# Varying a minibinder against a microsporidian pseudouridine synthase B

A helical leucine lies at the heart of this site on pseudouridine synthase B from Microsporidia, offering a hydrophobic surface among charged neighbors. A 70-residue minibinder meets the site with its second and third helices and a trailing loop.

Target sequence: MKSLFNKVEISSSCCLGKKDKRDINKQLGYEVLEKNETYMVHRCKNKASLISLGGSAILFCLNRKYFPTIRYLEGHGGGFYEVFLDEGALEPLCRGADVMIPGVLKYKDLIKKGFEAGDTIVVRIIGKSIVAVGEAIVGLKDMEASSRGVGIEVYHRVGDGLYTERQL

Starting binder: GLAELRRMSYFELLEALAAAVRQSSEAAERGDYDRARAMEERIAQILEFMREHFGMVDDSDLYRGYSVYQ

Predicted structure:
């Protein structure tokens, strides 16, 4: 199975500049990167980038879009759309699965805010933990109109190299 | 065993599951099929324990709708 972060192999690192910090916060819609903290940027061999604080990865970047890591979300709430699954999803997710539209819709009544295609999606096990981060392929209303196909492309999941690497 | 799993929190079980899945895949890639099989048995043990102790229903057609296993 394919996983973007099955391995984390860093090719270069540098300090995150003030302009970039401001631009990233603007993209995310709130102050994820604190003004008085120093962050590092890590370029990976797979063309992704990571942003870290104190060696801990808090964001990853694909095609100039920034996503929170599961580790970051464990200590911070809010700011991202959530979808909900039960524990039956744990094994498929750990093995590299995406979330299919029927899986998203099973617990759609728990979804607090509708999302559009391209939105960052946090996948949570009901009443428990965040287990994946990805991107909506289709907006929630469009999923309800067409119940087939991939709903969420998962980029980062419990058990991948980005999750298991506690310090960069 | 089962006694070990009873001592583990939900988060410890989740991390053990993820580690076993990763170790199974890595062992299979290098041809260590005895270790891969042992890790698959551990995955099954962890999943059965979590299903029994967290009240999860496991026979939904929606789980078969996930692309990885259907």
């Amino acid at each position: 199975m394919k996983s973007l972060f099955n391995k984390v192999e860093i090719s270069s690192s540098c300090c995150l500049g003030k302009k970039d910090k401001r631009d990233i916060n603007k993209q995310l819609g709130y102050e994820v990167l604190e003004k008085n903290e120093t962050y590092m940027v890590h370029r990976c061999k797979n063309k992704a980038s990571l942003i870290s604080l104190g060696g801990s990865a808090i964001l990853f970047c694909l095609n100039r879009k920034y996503f929170p890591t599961i580790r970051y979300l464990e200590g911070h709430g809010g700011g991202f759309y959530e979808v909900f699954l039960d524990e039956g999803a744990l094994e498929p997710l750990c093995r590299g699965a995406d979330v299919m539209i029927p899986g998203v819709l099973k617990y759609k009544d728990l979804i607090k805010k509708g999302f559009e295609a391209g939105d960052t999606i946090v996948v949570r096990i009901i009443g428990k933990s965040i287990v994946a981060v990805g991107e909506a392929i289709v907006g929630l209303k469009d999923m309800e109109a067409s119940s087939r196909g991939v709903g969420i492309e998962v980029y980062h999941r419990v058990g991948d190299g980005l999750y298991t690497e506690r310090q960069l | 065993g089962l006694a070990e799993l009873r001592r583990m929190s939900y988060f410890e079980l989740l991390e053990a599951l993820a580690a076993a899945v990763r170790q199974s895949s890595e062992a299979a890639e290098r041809g260590d099929y005895d270790r891969a099989r042992a890790m698959e048995e551990r995955i099954a043990q962890i999943l059965e324990f979590m299903r029994e102790h967290f009240g999860m229903v496991d026979d939904s057609d929606l789980y078969r709708g996930y692309s990885v296993y259907q």

All structures and binding outcomes here are computational predictions, not measurements. Each mutant is made from and compared with the parent sequence, meaning the best design so far.

## E40Y/L47F/F54V/S67D

E40Y/L47F/F54V/S67D is predicted to be strongly deleterious. In the binder's third helix, E40 originally forms a salt bridge with target R95, while L47 and F54 rest against target E91 and K128; loop residue S67 has no lasting contact. The mutant cannot be placed reliably on the target, and no single substitution can be blamed.

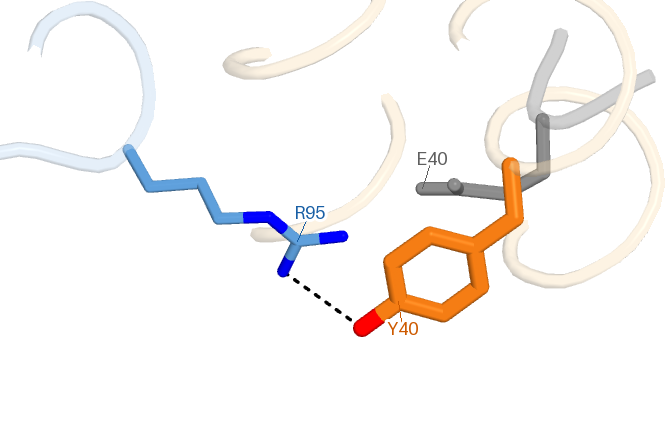
E40Y beside target R95, with the old side chain gray, the new one orange and target residues blue. Each close-up shows one of several predicted models, with close polar atoms joined by dashes; only those that persist from model to model count as bonds in the text.

## V21I

V21I is expected to give a much stronger binder. Valine in the second helix reaches only target C94, whereas isoleucine also meets E91 and R95. Its extra methyl group probably fills space beside the hydrocarbon stems of those charged side chains. This mutant becomes the parent sequence.

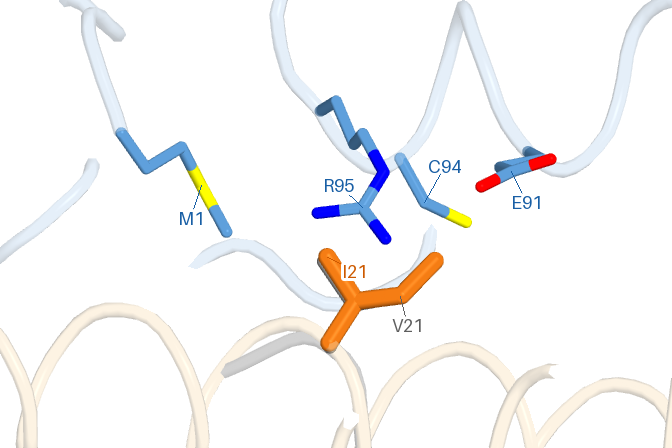
V21I with target M1, E91, C94 and R95.

## L47K/D58I

The prediction for L47K/D58I is deleterious, so the parent sequence stands. Lysine keeps leucine's contact with target E91 and adds a salt bridge, while binder position 58 has no stable partner either way. The new charge pair may not repay the cost of stripping water from lysine, though D58I could also contribute.

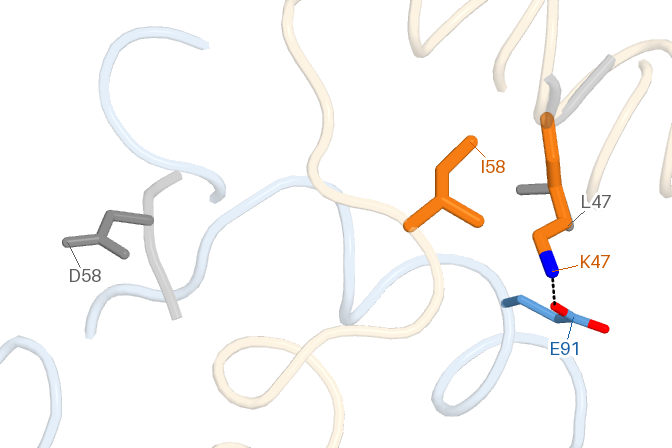
L47K and D58I with target E91.

## Y10L/D58E

With Y10L/D58E, a much weaker binder is expected. Binder Y10 lies against target K128 and hydrogen-bonds to S129, whereas D58 has no regular contact. The mutant has no dependable bound model, plausibly because leucine lacks both the ring and the hydroxyl, although the substitutions are not separated.

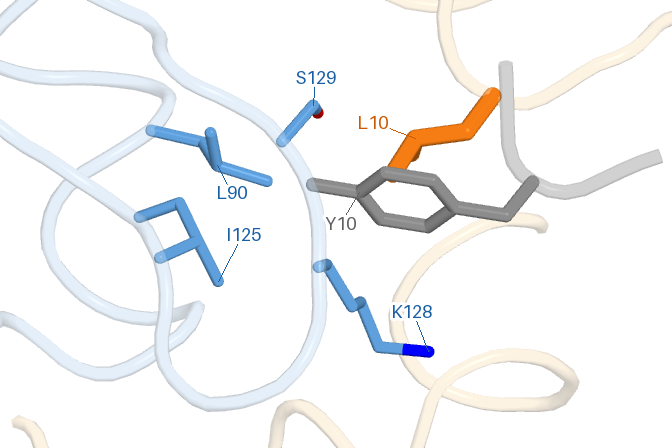
Y10L with target L90, I125, K128 and S129.

## Y66F

Y66F is predicted to be deleterious. Neither ring holds a persistent target contact from this position in the binder's loop, yet the binder settles differently. The contacts do not explain the loss.

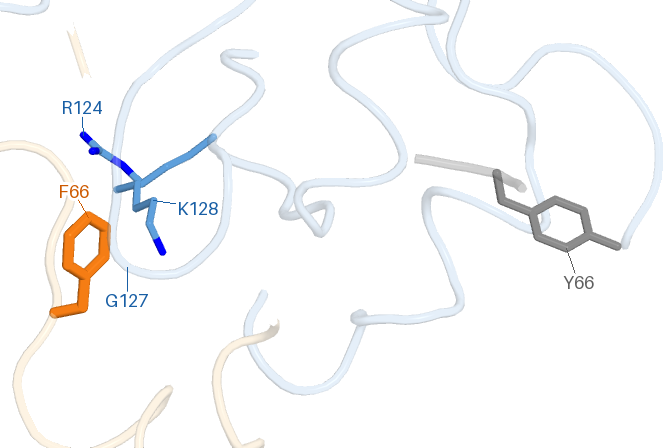
Y66F near target R124, G127 and K128, with the old binder overlaid on the new pose.

## Y10W/F54Y

Y10W/F54Y is predicted to be beneficial, and both substitutions join the parent sequence. W10 preserves the contacts with target K128 and S129 and extends to E87, L90 and I125. Y54 keeps target K128 and adds E87. Binder L14 and M50 also gain contact with target V131 and L90, respectively. Larger aromatic side chains seem to cover this patch more fully, but neither can take sole credit.

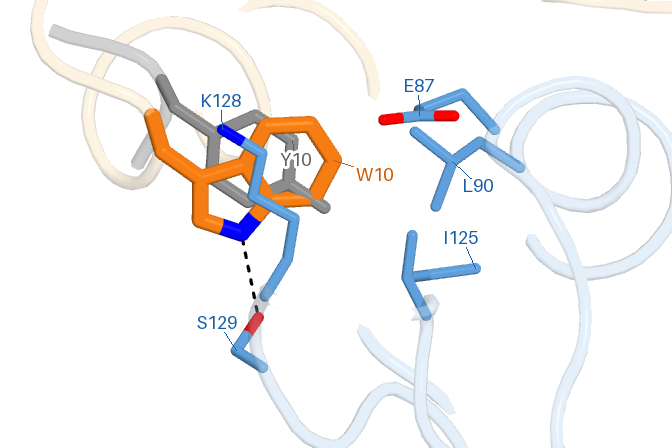
Y10W with target E87, L90, I125, K128 and S129.

## R22N/R64Y

R22N/R64Y comes out neutral in the prediction and is not kept. Binder R22 hydrogen-bonds to the target backbone at N6 and G159; asparagine retains only the latter. In the loop, Y64 trades a backbone bond to target D98 and contact with M100 for G88, A89 and P92. Binder Y63 takes over L62's backbone bond to target M100, so the rearrangement may simply balance out.

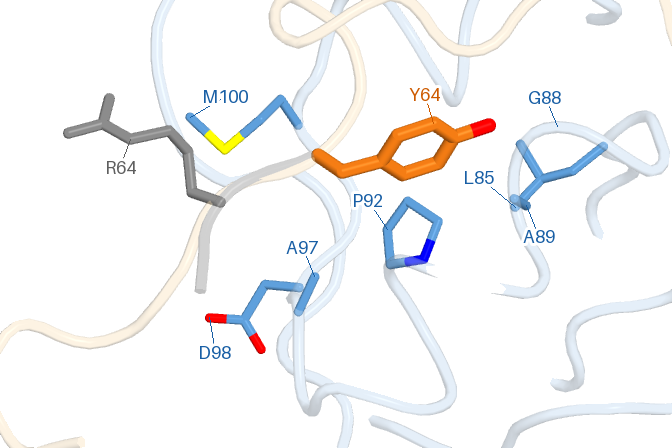
R64Y with target residues including G88, A89, P92, D98 and M100.

## S25N/E40R

The S25N/E40R mutant is expected to be a weaker binder. Previously unengaged, binder position 25 gains a hydrogen bond to target N6, but position 40 loses its salt bridge to target R95. The binder shifts, and its I21 leaves target E91. Repulsion between the arginines is a plausible cost that new salt bridges elsewhere fail to offset.

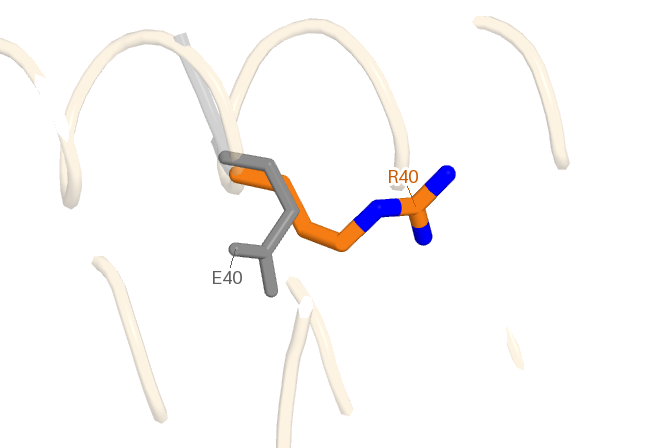
E40R, with the old binder overlaid on the new pose and no target residue near enough to draw.

## E40R/M56L/V57I/Y66I

E40R/M56L/V57I/Y66I is predicted to be deleterious. The salt bridge to target R95 disappears again and the binder moves. In its loop, position 56 swaps target E87 and G88 for D86, position 57 loses its faint contacts, and I66 finds target L110. Binder W10 also parts from target E87 and L90. The charge reversal is again suspect, but is not isolated.

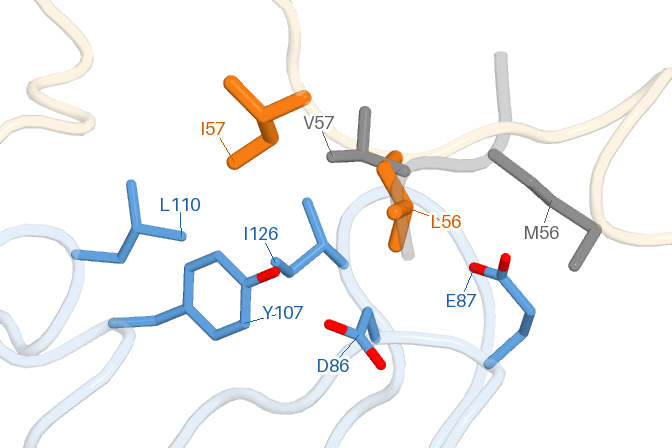
M56L and V57I with target D86, E87, Y107, L110 and I126, the old binder overlaid on the new pose.

## I21N/I43M

A much weaker binder is expected from I21N/I43M. N21 stays against target C94 and hydrogen-bonds to its backbone, but gives up E91 and R95. M43 meets target R95 more fully than isoleucine does, while binder L14 loses target V131 and V158. Together with V21I, this suggests that position 21 needs hydrophobic bulk more than a hydrogen bond.

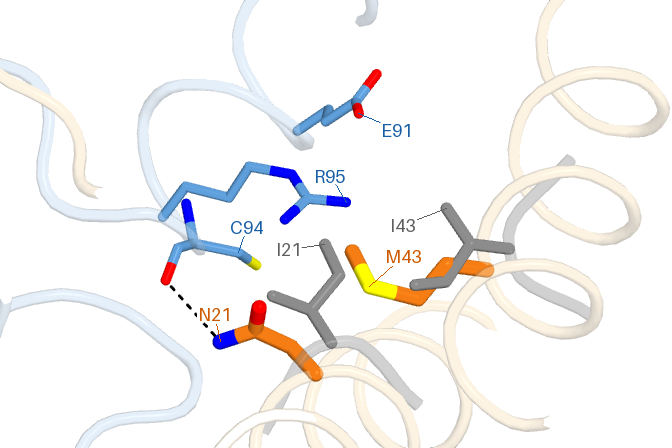
I21N and I43M with target E91, C94 and R95.

## E15L/M50F/D61K/S67Q

E15L/M50F/D61K/S67Q is predicted to be beneficial and becomes the parent sequence. F50 adds target E87 to methionine's contact with L90. L15 gives up salt bridges to target R71 and R166 and a hydrogen bond to Y163, and only grazes V158 and Y163. Binder position 61 still brushes target M100, position 67 stays free, and W10's hydrogen bond moves from target S129 to E87. Better aromatic packing may outweigh the lost polar contacts, but this mutant alone cannot show it.

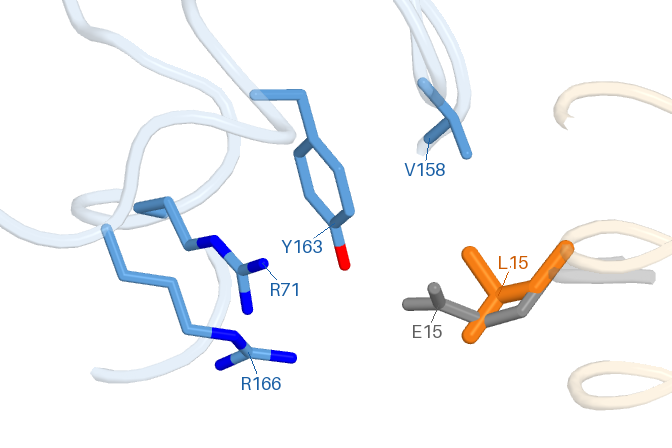
E15L with target R71, V158, Y163 and R166.

## S25L/R64T

S25L/R64T is predicted to be neutral, leaving the parent sequence unchanged. L25 gains only a glancing contact with target R95. T64 preserves arginine's backbone bond to target D98 and its contact with M100, probably because neither requires a long, charged side chain.

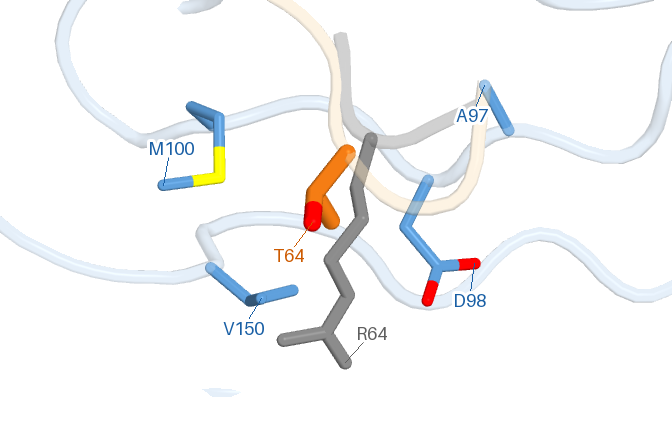
R64T with target A97, D98, M100 and V150.

## F50M

The reversion F50M is expected to give a weaker binder. Phenylalanine presses against target E87 and L90, whereas methionine merely skims L90. This single substitution isolates a contribution from F50, whose broad, rigid ring likely fills the space better than a flexible chain.

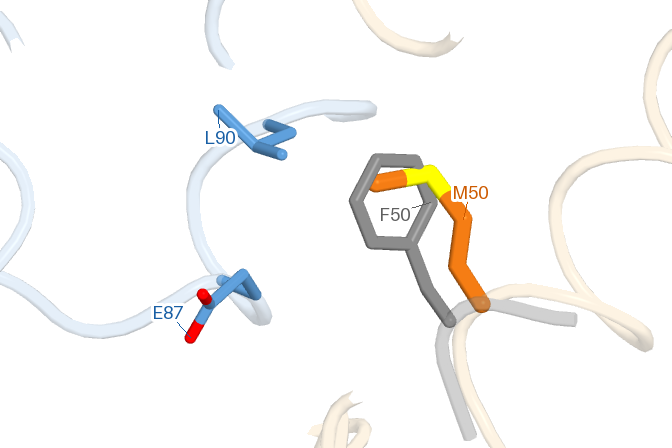
F50M with target E87 and L90.

## R22N

On its own, R22N is predicted to be neutral and is not carried forward. Its hydrogen bond moves from the target backbone at N6 to G159, and binder F11 slips off target S129. Either polar side chain apparently finds an adequate partner.

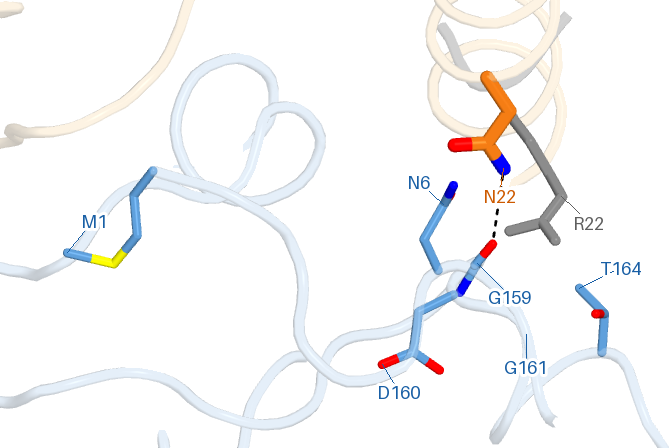
R22N with target M1, N6, G159, D160, G161 and T164.

## F11D/F49V/L62D/Q67G

For F11D/F49V/L62D/Q67G, the prediction is strongly deleterious. D11 loses phenylalanine's contact with target S129. Binder L62 sits against target P102 and G103 and makes a backbone bond to M100; aspartate loses the bond and keeps only marginal contacts. Binder positions 49 and 67 have no stable partners before or after. Replacing hydrophobic contacts with charges that prefer water is a likely cause, though the share of each is unknown.

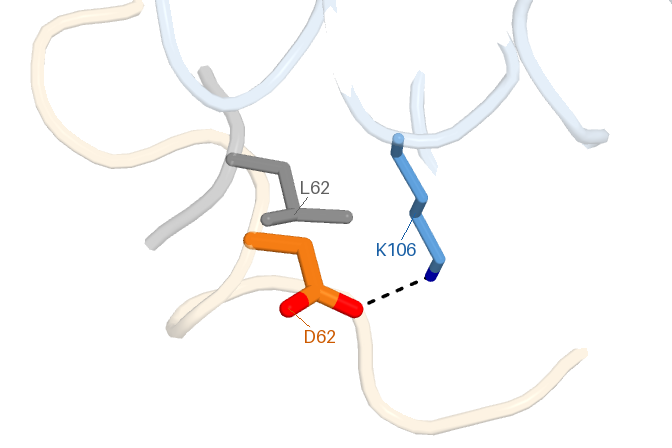
L62D near target K106, with the old binder overlaid on the new pose.

## L14F/L15A/D59P/R64N

L14F/L15A/D59P/R64N is expected to be a much weaker binder. F14 adds target C94 and V131 to leucine's L90 and V158, and N64 adds a hydrogen bond to target D98. However, A15 loses leucine's light contacts, and P59 exchanges a salt bridge with target K106 for contact with P92. The lost charge pair, a loop constrained by proline or crowding by F14 could each outweigh the added contacts.

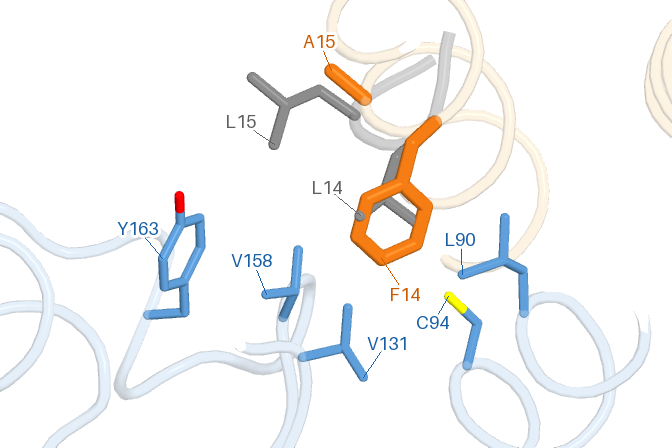
L14F and L15A with target L90, C94, V131, V158 and Y163.

## The resulting design

The best design carries Y10W/E15L/V21I/M50F/F54Y/D61K/S67Q and is expected to be a much stronger binder than the start, with a confidently modelled interface.

Final binder: GLAELRRMSWFELLLALAAAIRQSSEAAERGDYDRARAMEERIAQILEFFREHYGMVDDSKLYRGYQVYQ

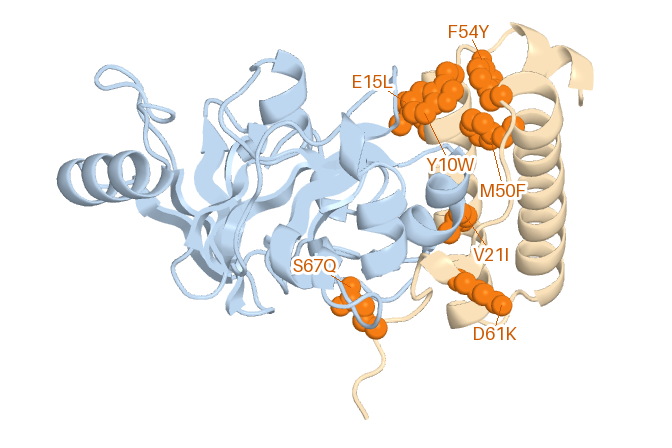
The final complex, with the target pale blue, the binder pale orange and side chains that differ from the start as orange spheres.

## What this target wants

The predictions favor hydrophobic coverage of the target helix around L90. Binder W10, L14, L17 and F50 surround that leucine, Y54 meets target E87, and I21 fits against target E91, C94 and R95. Support is most direct for isoleucine at 21 and phenylalanine at 50; W10 and Y54 are favored as a pair.

Around this core, the favored design pairs acidic E40 and D59 with target R95 and K106, keeps F11, L47 and L62 hydrophobic, and bonds its loop backbone to target D98 and M100. Binder positions 22 and 64 tolerate some variation, and position 15 can do without its salt bridges.

The predictions argue against removing the hydroxyl of binder Y66. On evidence from combined substitutions, they also discourage leucine at 10, asparagine at 21, arginine at 40, proline at 59 and charges at the hydrophobic positions, even when a new hydrogen bond or salt bridge appears in return.